# An antibody against ferrous iron transport protein A

A site made of exposed hydrocarbon, backbone polar groups and charged side chains poses a mixed chemical problem. A binder must cover the greasy parts while compensating every polar group it takes away from water. Bacterial ferrous iron transport protein A presents such a site across a helix, strands and loops.

Target sequence: MGGPKTIALSSLSAGQRGVVRELQGGHRFISRLAVLGFTPGAEVLMVRNPGRGPLIVQVRDTRIALGQGEARRIFVSPSADGNRE

Starting antibody Fv: VH: DVQLQESGPSLVKPSQTLSLTCSVTGDSIRYYYWSWIRKFPGNRLEYMGFVNYLGGTLYNPSLKSRISITRDTSKNQYYLDLNSVTTEDTATYYCANGALAYWGQGTLVTVSA VL: DIVLTQSPATLSVTPGNSVSLSCRASQSIYDLLHWYQQKSHESPRLLIKYTSERISGIPSRFSGSGSGTDFTLSINSVETEDFGMYFCQQGFQLPYTFGGGTKLEIK

Co-folded model of the target and the binder:
């Protein structure tokens, strides 16, 4: 997976899945997102992405609202079938 | 089936620390989010916070200087500590999973001199 | 904090009739609205998640609808075991918040 392209979490459409690979930001940003469950290896499901305003992402058993700016700094590998992992 | 059960004292004096344990059976707490919620007299529910699968915590800002939520994955338990309690902290305390789908039975904690 | 306003505060109904319970949010919460039932001396029981997704084991007479700021829990043909408190809860913004509840009681 180190070679395959990653995309910003904000680029996932509703129903698409991914695995978090990298967060780009300062220590406060990375720490806050880690508290919310967004760390490398985390499986995510895009629940709602209107293109502007908050998006809703599911991590494990919890749905988390993120700003578009925050989601642009979280990079994921898209999952092959969108419903797995 | 996942089951949660609160335990701890039913009476706490003002200024002391309220400490509760949630024991989880039927699944490992290691992989999920785990919450504390309380219900005041008069039926008002308040979300207190969670501890997540990485051990990270998020607290209701109204409680942040007084609240601590921790876990012990080897005992399959997680904990609530609420410092410096007053009579306004009298409530029924519930543990629940992150989705708030599985709840413990609740334990009434009275704060009284 | 997002305020959820439930109405009516009390709803009296004869078993067999249908009812609707309202929950209104102070700002859009998309579809992240959940409904709970709480009977005396019991913990809250999740009925419906994400506005309309009925939890496994919940009778089909319960249904949810709405979006954005206005949400409804409907109970068709109320049964005697349905009496109790009903709460809505938003899962969009931390801290999560609950509505003040609607008491469903026998007429």
């Amino acid at each position: 997976m180190g070679g395959p392209k990653t995309i910003a979490l904000s680029s996932l459409s509703a129903g698409q899945r991914g695995v978090v690979r990298e967060l780009q930001g300062g220590h406060r940003f990375i720490s806050r997102l880690a508290v919310l469950g967004f760390t490398p290896g985390a499986e995510v499901l895009m629940v709602r992405n209107p293109g502007r305003g908050p998006l809703i992402v599911q991590v494990r058993d919890t749905r988390i609202a993120l700003g578009q700016g925050e989601a642009r700094r979280i990079f994921v590998s898209p999952s092959a079938d969108g419903n797995r992992e | 089936d996942v089951q949660l059960q609160e335990s701890g004292p039913s009476l706490v004096k003002p200024s002391q620390t309220l400490s509760l344990t949630c024991s989880v059976t039927g699944d490992s707490i290691r992989y999920y989010y785990w919450s504390w919620i309380r219900k005041f007299p008069g039926n008002r529910l308040e979300y207190m916070g969670f501890v997540n699968y990485l051990g990270g915590t998020l607290y209701n800002p109204s409680l942040k200087s007084r609240i601590s939520i921790t876990r012990d994955t080897s005992k399959n338990q997680y904990y609530l500590d609420l410092n410096s309690v007053t009579t306004e902290d009298t409530a029924t305390y519930y543990c629940a999973n992150g989705a708030l789908a599985y709840w413990g039975q609740g334990t009434l904690v009275t704060v009284s001199a | 904090d997002i305020v959820l306003t439930q109405s009516p505060a009390t709803l009296s109904v004869t078993p067999g009739n249908s009812v609707s319970l309202s929950c209104r949010a102070s700002q859009s919460i998309y579809d992240l609205l959940h409904w709970y039932q709480q009977k005396s001396h019991e913990s809250p029981r999740l009925l419906i998640k994400y506005t309309s997704e009925r939890i496994s084991g919940i009778p089909s007479r319960f249904s949810g609808s709405g979006s954005g700021t206005d949400f409804t829990l409907s109970i068709n043909s109320v049964e005697t075991e349905d009496f109790g408190m009903y709460f809505c809860q938003q899962g969009f913004q931390l801290p999560y918040t609950f509505g003040g509840g609607t008491k469903l009681e026998i007429k």

All structures and binding outcomes here are computed predictions, not measurements. Numbering runs sequentially along each chain, without an antibody numbering scheme. Residues marked heavy or light are the antibody's, and the others are the target's. Each variant is compared with the parent sequence, the best design up to that point.

## The light-chain loops and their neighbors

The first variant, light G91A with light L94Y, is predicted to be helpful. Light L94 only grazes target L36, whereas the tyrosine packs against it, and the new alanine just reaches A65. Heavy F50 gains contact with V35, although heavy G98 loses a backbone hydrogen bond to D61. Better coverage of the hydrophobic helix may explain the gain. Both mutations enter the parent sequence.

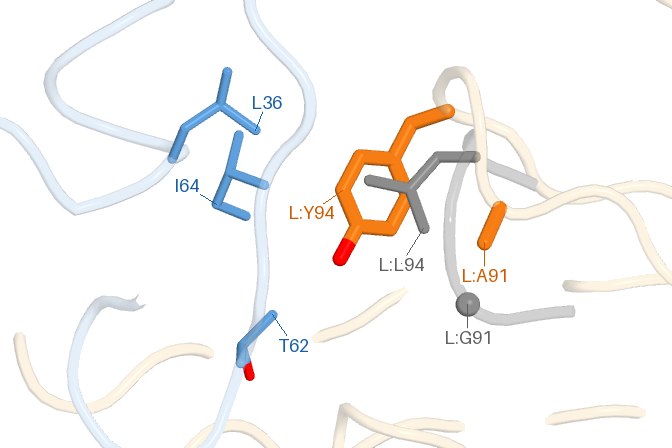
Light L94Y and G91A near target L36, T62 and I64, with old side chains in gray, new ones in orange and target residues in blue. Only one of the repeated predictions is pictured each time, with dashes for its possible hydrogen bonds; a bond that most other predictions lack is treated as absent in the text.

Heavy F50D with light Y30I is predicted to diminish binding sharply, and no reliable binding mode emerges. In the parent sequence, heavy F50 covers V35 and light Y30 rests on G53 and P54. A carboxylate is a poor partner for valine, and isoleucine lacks a flat ring to lay against proline, so either could be responsible.

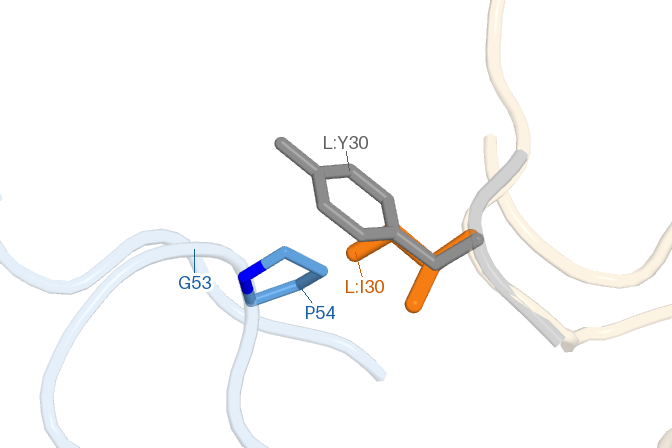
Light Y30I, overlaid on the earlier pose, beside target G53 and P54.

With heavy Y31S, light Y50F and light Y94N, predicted affinity falls steeply. The original tyrosines supply, respectively, a backbone hydrogen bond to R60, packing on R63 and packing on L36. Asparagine offers L36 less nonpolar surface, but the pose is too uncertain to locate the damage.

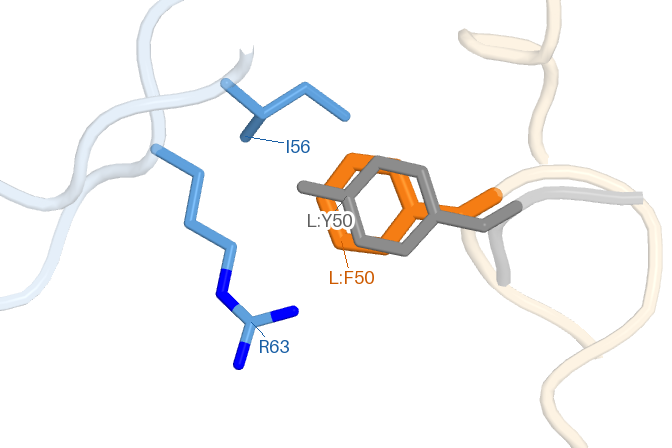
Light Y50F, overlaid on the earlier pose, beside target I56 and R63.

## The heavy-chain loops near target G37 and R60

Heavy Y53D alone is predicted to be very harmful, leaving no dependable pose. The tyrosine hydrogen-bonds to the G37 backbone and packs against G37, V59 and R60. Aspartate could pair with the arginine, but this parent sequence apparently relies on the ring's broader reach.

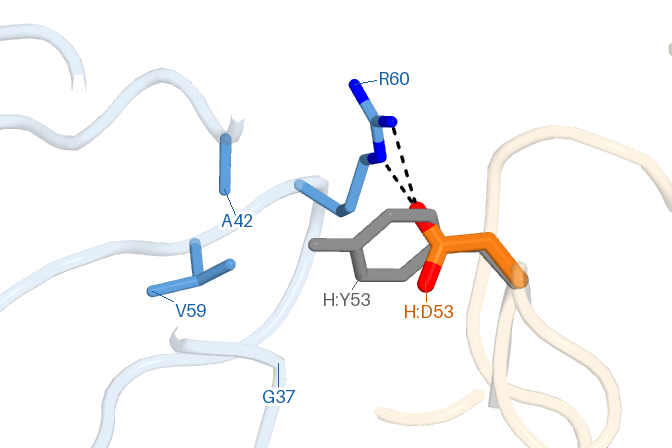
Heavy Y53D with target G37, A42, V59 and R60.

Combining heavy Y31F, heavy F50I and light Y50Q is predicted to diminish binding greatly. These positions originally engage R60, V35 and R63. The latter two lose rings that pack on the target, a plausible cost, though the model cannot place the complex with confidence.

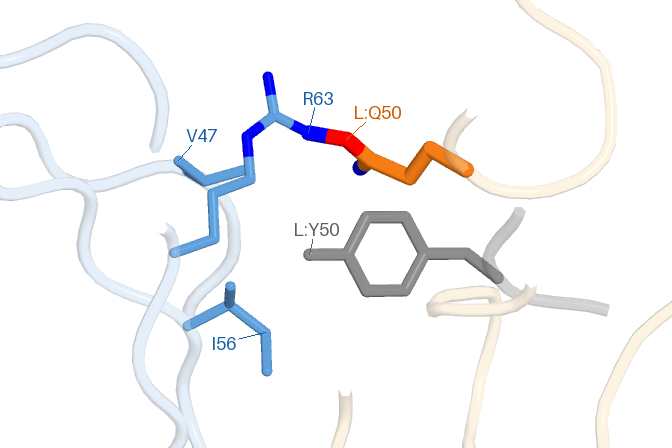
Light Y50Q with target V47, I56 and R63.

On mutation of heavy Y53 to glutamine (Y53Q), predicted affinity drops far, and the pose is again unresolved. An amide can donate a hydrogen bond, yet it probably cannot replace the packing across G37, V59 and R60.

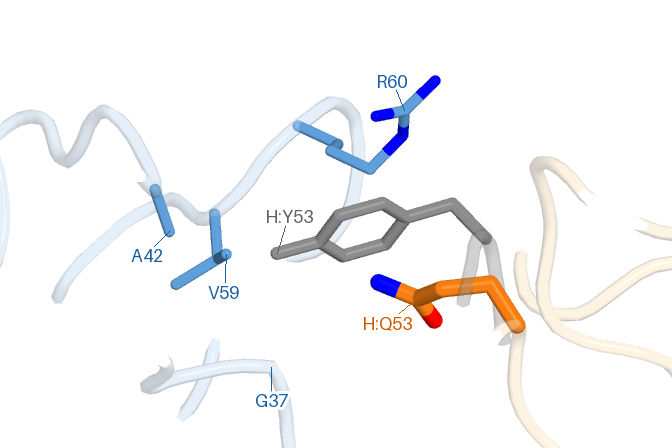
Heavy Y53Q with target G37, A42, V59 and R60.

Heavy Y33Q with light D31M is predicted to be harmful. Heavy Y33 packs on L36 and T62 and hydrogen-bonds to the L36 backbone and, through its own backbone, to D61. Glutamine keeps no lasting contact. The light-chain methionine trades a salt bridge with R48 for packing on I56, and light Y30 leaves G53. The losses seem to outweigh the new contact.

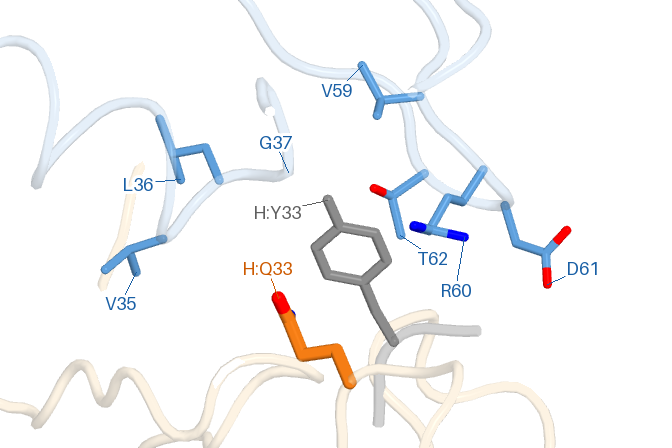
Heavy Y33Q near target L36, R60, D61 and T62.

The pairing of heavy Y53N and light F92K is predicted to be severely harmful and yields no trustworthy pose. One ring is taken from G37, V59 and R60, and another from P54. The single mutations at heavy 53 suggest that the first loss could suffice.

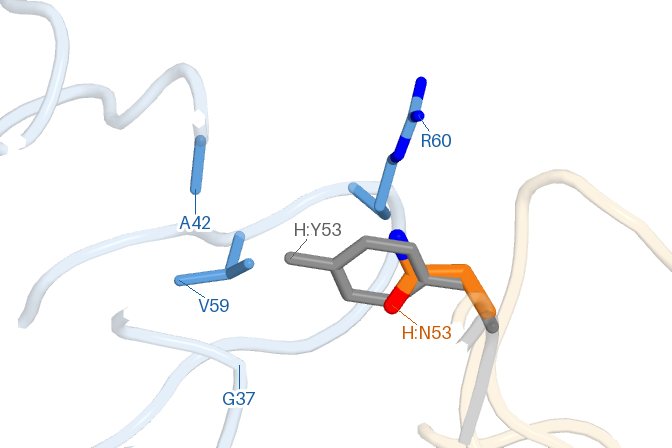
Heavy Y53N with target G37, A42, V59 and R60.

## Around target L36

Light Y94W is predicted to diminish binding. Tryptophan fails to keep the tyrosine's contact with L36, and heavy F50 loses V35 as well. Because this is a single mutation, it suggests that the larger ring fits this pocket poorly.

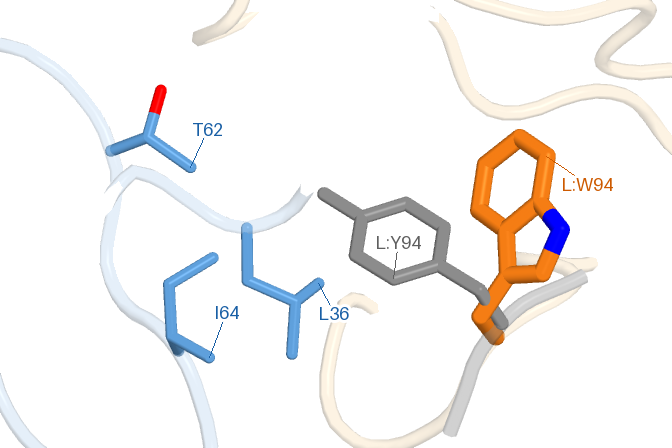
Light Y94W with target L36, T62 and I64.

When light Y30G accompanies light Y94I, predicted affinity plunges and no convincing pose remains. Glycine removes the side chain covering G53 and P54, while isoleucine, like the starting leucine, may be too short to cover L36.

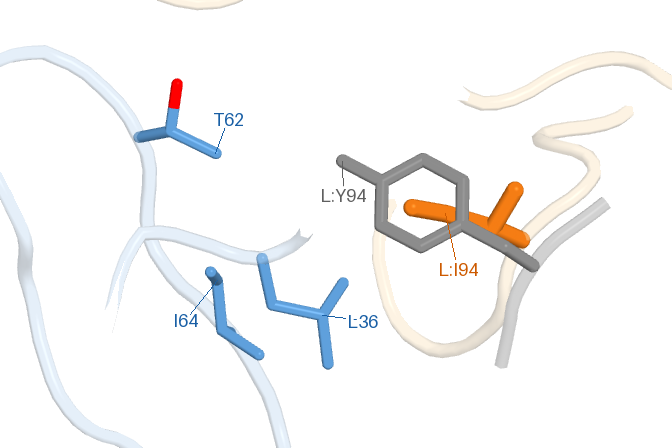
Light Y94I with target L36, T62 and I64.

Heavy Y33F with heavy G98R is predicted to boost binding. Phenylalanine gives up the tyrosine's hydrogen bonds but packs on L36, G37 and R60. Where glycine hardly meets the target, arginine hydrogen-bonds to the backbones of L36 and V59, forms a salt bridge with D61 and lies against T62. It may thus take over the lost hydroxyl's role. Among other shifts, heavy N52 gains a hydrogen bond to the A34 backbone, and heavy Y53 gains one to T39 while leaving V59. The pair is carried forward.

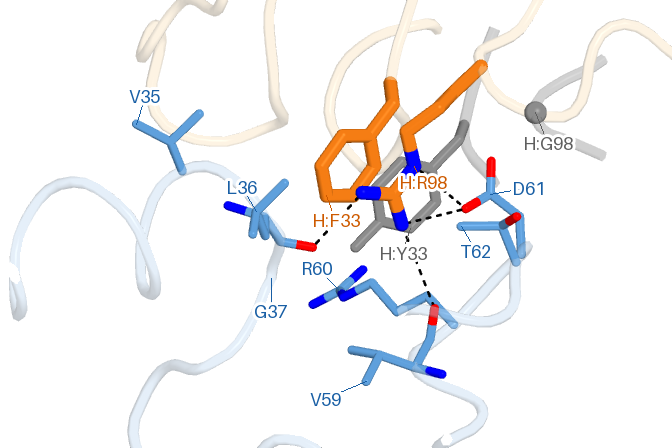
Heavy Y33F and G98R among target L36, G37, V59, R60, D61 and T62.

## The target arginines and the helix

For heavy Y53L with light E53V, predicted affinity falls. Leucine still packs on R60 but loses G37 and the hydrogen bond to T39, and valine cannot keep the glutamate's salt bridge with R63. Hydrogen bonds to R60, A34 and T62 also disappear. Both mutations remove polar partners, which may be why the interface weakens.

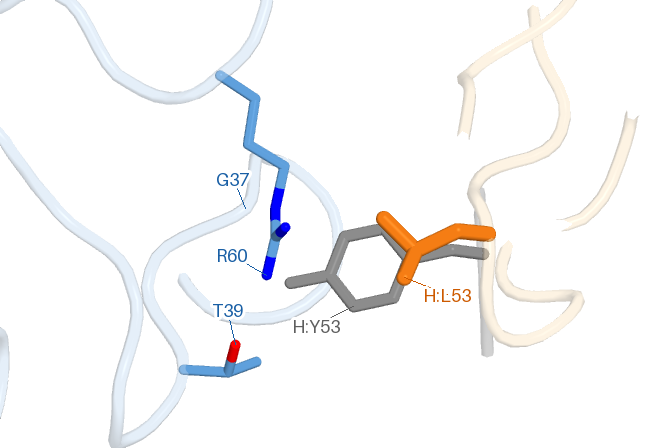
Heavy Y53L with target G37, T39 and R60.

Heavy Y31D is predicted to be helpful and joins the parent sequence. Both residues make the same backbone hydrogen bond to R60, so the contacts do not explain the gain. Longer-range attraction between aspartate and arginine is one possibility.

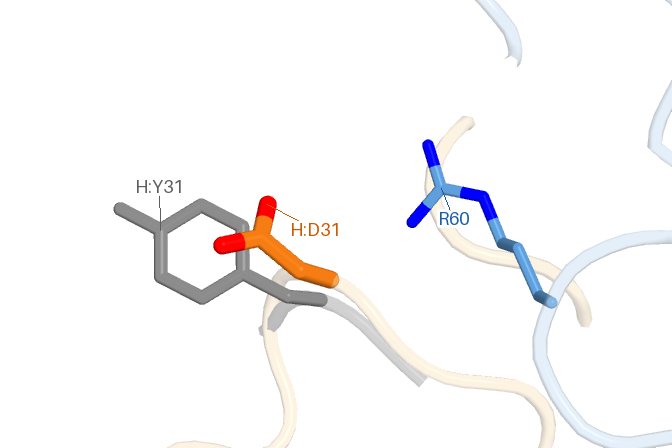
Heavy Y31D beside target R60.

With heavy Y53D, heavy G56L and light D31G together, predicted affinity rises. The aspartate gives up G37 and T39 but packs on R60 and forms a salt bridge with it. The leucine covers A34 and V35, which glycine scarcely reaches, and heavy L58 also settles on V35. Light 31 loses only glancing contacts with I56 and R63. Heavy R98 loses its salt bridge with D61 and gains a hydrogen bond to T62, while heavy A99 and light Y50 each lose a hydrogen bond.

All three mutations are kept. Heavy Y53D, so harmful in the earlier prediction, is perhaps tolerated because heavy R98 and L56 now help hold the target.

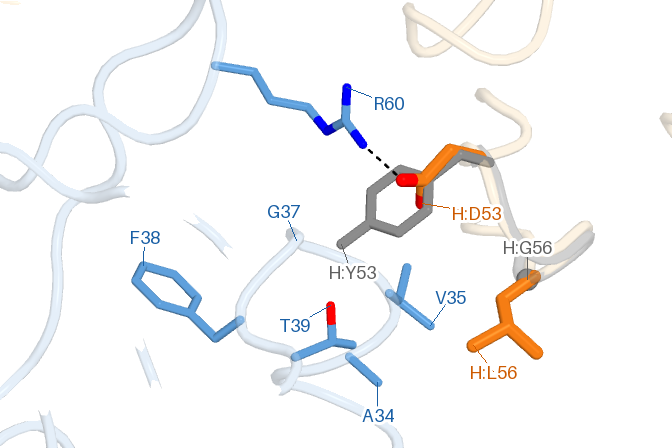
Heavy Y53D and G56L near target A34, V35, G37, T39 and R60.

Heavy L56G with light A91V is predicted to diminish binding. The glycine uncovers A34 and only brushes V35, while valine, like alanine, makes marginal contact with R63. Heavy L58 leaves V35 and light Y94 leaves L36, though heavy F50 reaches L36. This supports a role for the leucine without isolating it.

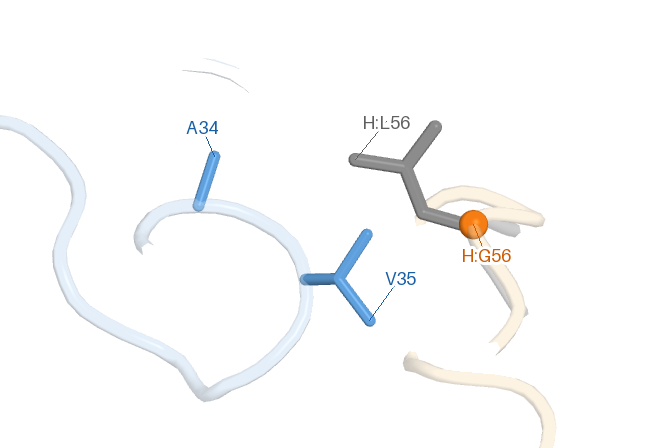
Heavy L56G beside target A34 and V35.

## The loops around target T39 and T62

Heavy D53E with heavy R98Y is predicted to be strongly harmful. Glutamate preserves both packing and salt bridge at R60. Tyrosine still lies on T62 but lacks the arginine's hydrogen bonds to T62 and the L36 backbone. Heavy F33 also loses G37, and light Y94 loses L36. Removing the arginine is the likelier cause.

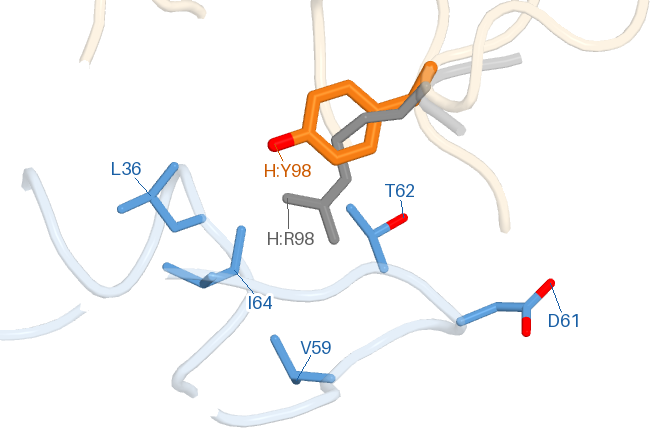
Heavy R98Y with target L36, V59, D61, T62 and I64.

Heavy R30K with heavy L54R is predicted to be harmless, but brings no clear gain. Lysine drops a faint contact with R60, while the new arginine packs on and hydrogen-bonds to T39, which leucine only skims. The cost of desolvating and ordering arginine may offset those contacts. The parent sequence stands.

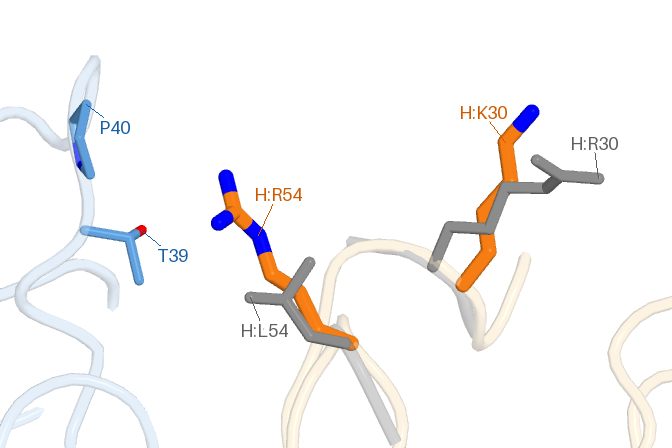
Heavy L54R and R30K near target T39 and P40.

## The whole interface

The best design carries heavy Y31D, Y33F, Y53D, G56L and G98R, and light D31G, G91A and L94Y. It is predicted to bind far better than the starting antibody, with a confidently modelled interface.

Final sequence: VH: DVQLQESGPSLVKPSQTLSLTCSVTGDSIRDYFWSWIRKFPGNRLEYMGFVNDLGLTLYNPSLKSRISITRDTSKNQYYLDLNSVTTEDTATYYCANRALAYWGQGTLVTVSA VL: DIVLTQSPATLSVTPGNSVSLSCRASQSIYGLLHWYQQKSHESPRLLIKYTSERISGIPSRFSGSGSGTDFTLSINSVETEDFGMYFCQQAFQYPYTFGGGTKLEIK

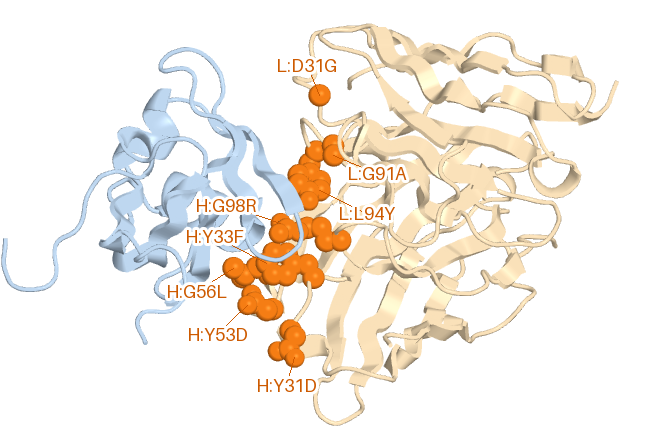
The final complex, with the target pale blue, the antibody pale orange and the mutated side chains as orange spheres.

The predictions favor hydrophobic cover for the target helix: heavy F50, L56 and L58 on V35, and heavy F33 and light Y94 on L36. They also favor hydrogen-bond donors for its backbone, heavy N52 at A34 and V35 and heavy R98 at L36, with that arginine engaging T62 too. Acidic residues suit the target arginines, heavy D31 and D53 near R60 and light E53 at R63. Light Y30 and F92 lay rings against P54, while light L32 and Y50 pack on R63.

The predictions disfavor tryptophan at light 94 and, from combined mutations, stripping the rings from light 30 or heavy 50, or the leucine and arginine from heavy 56 and 98. They also argue against exchanging heavy Y53 for a small polar residue before the rest of the interface can support it.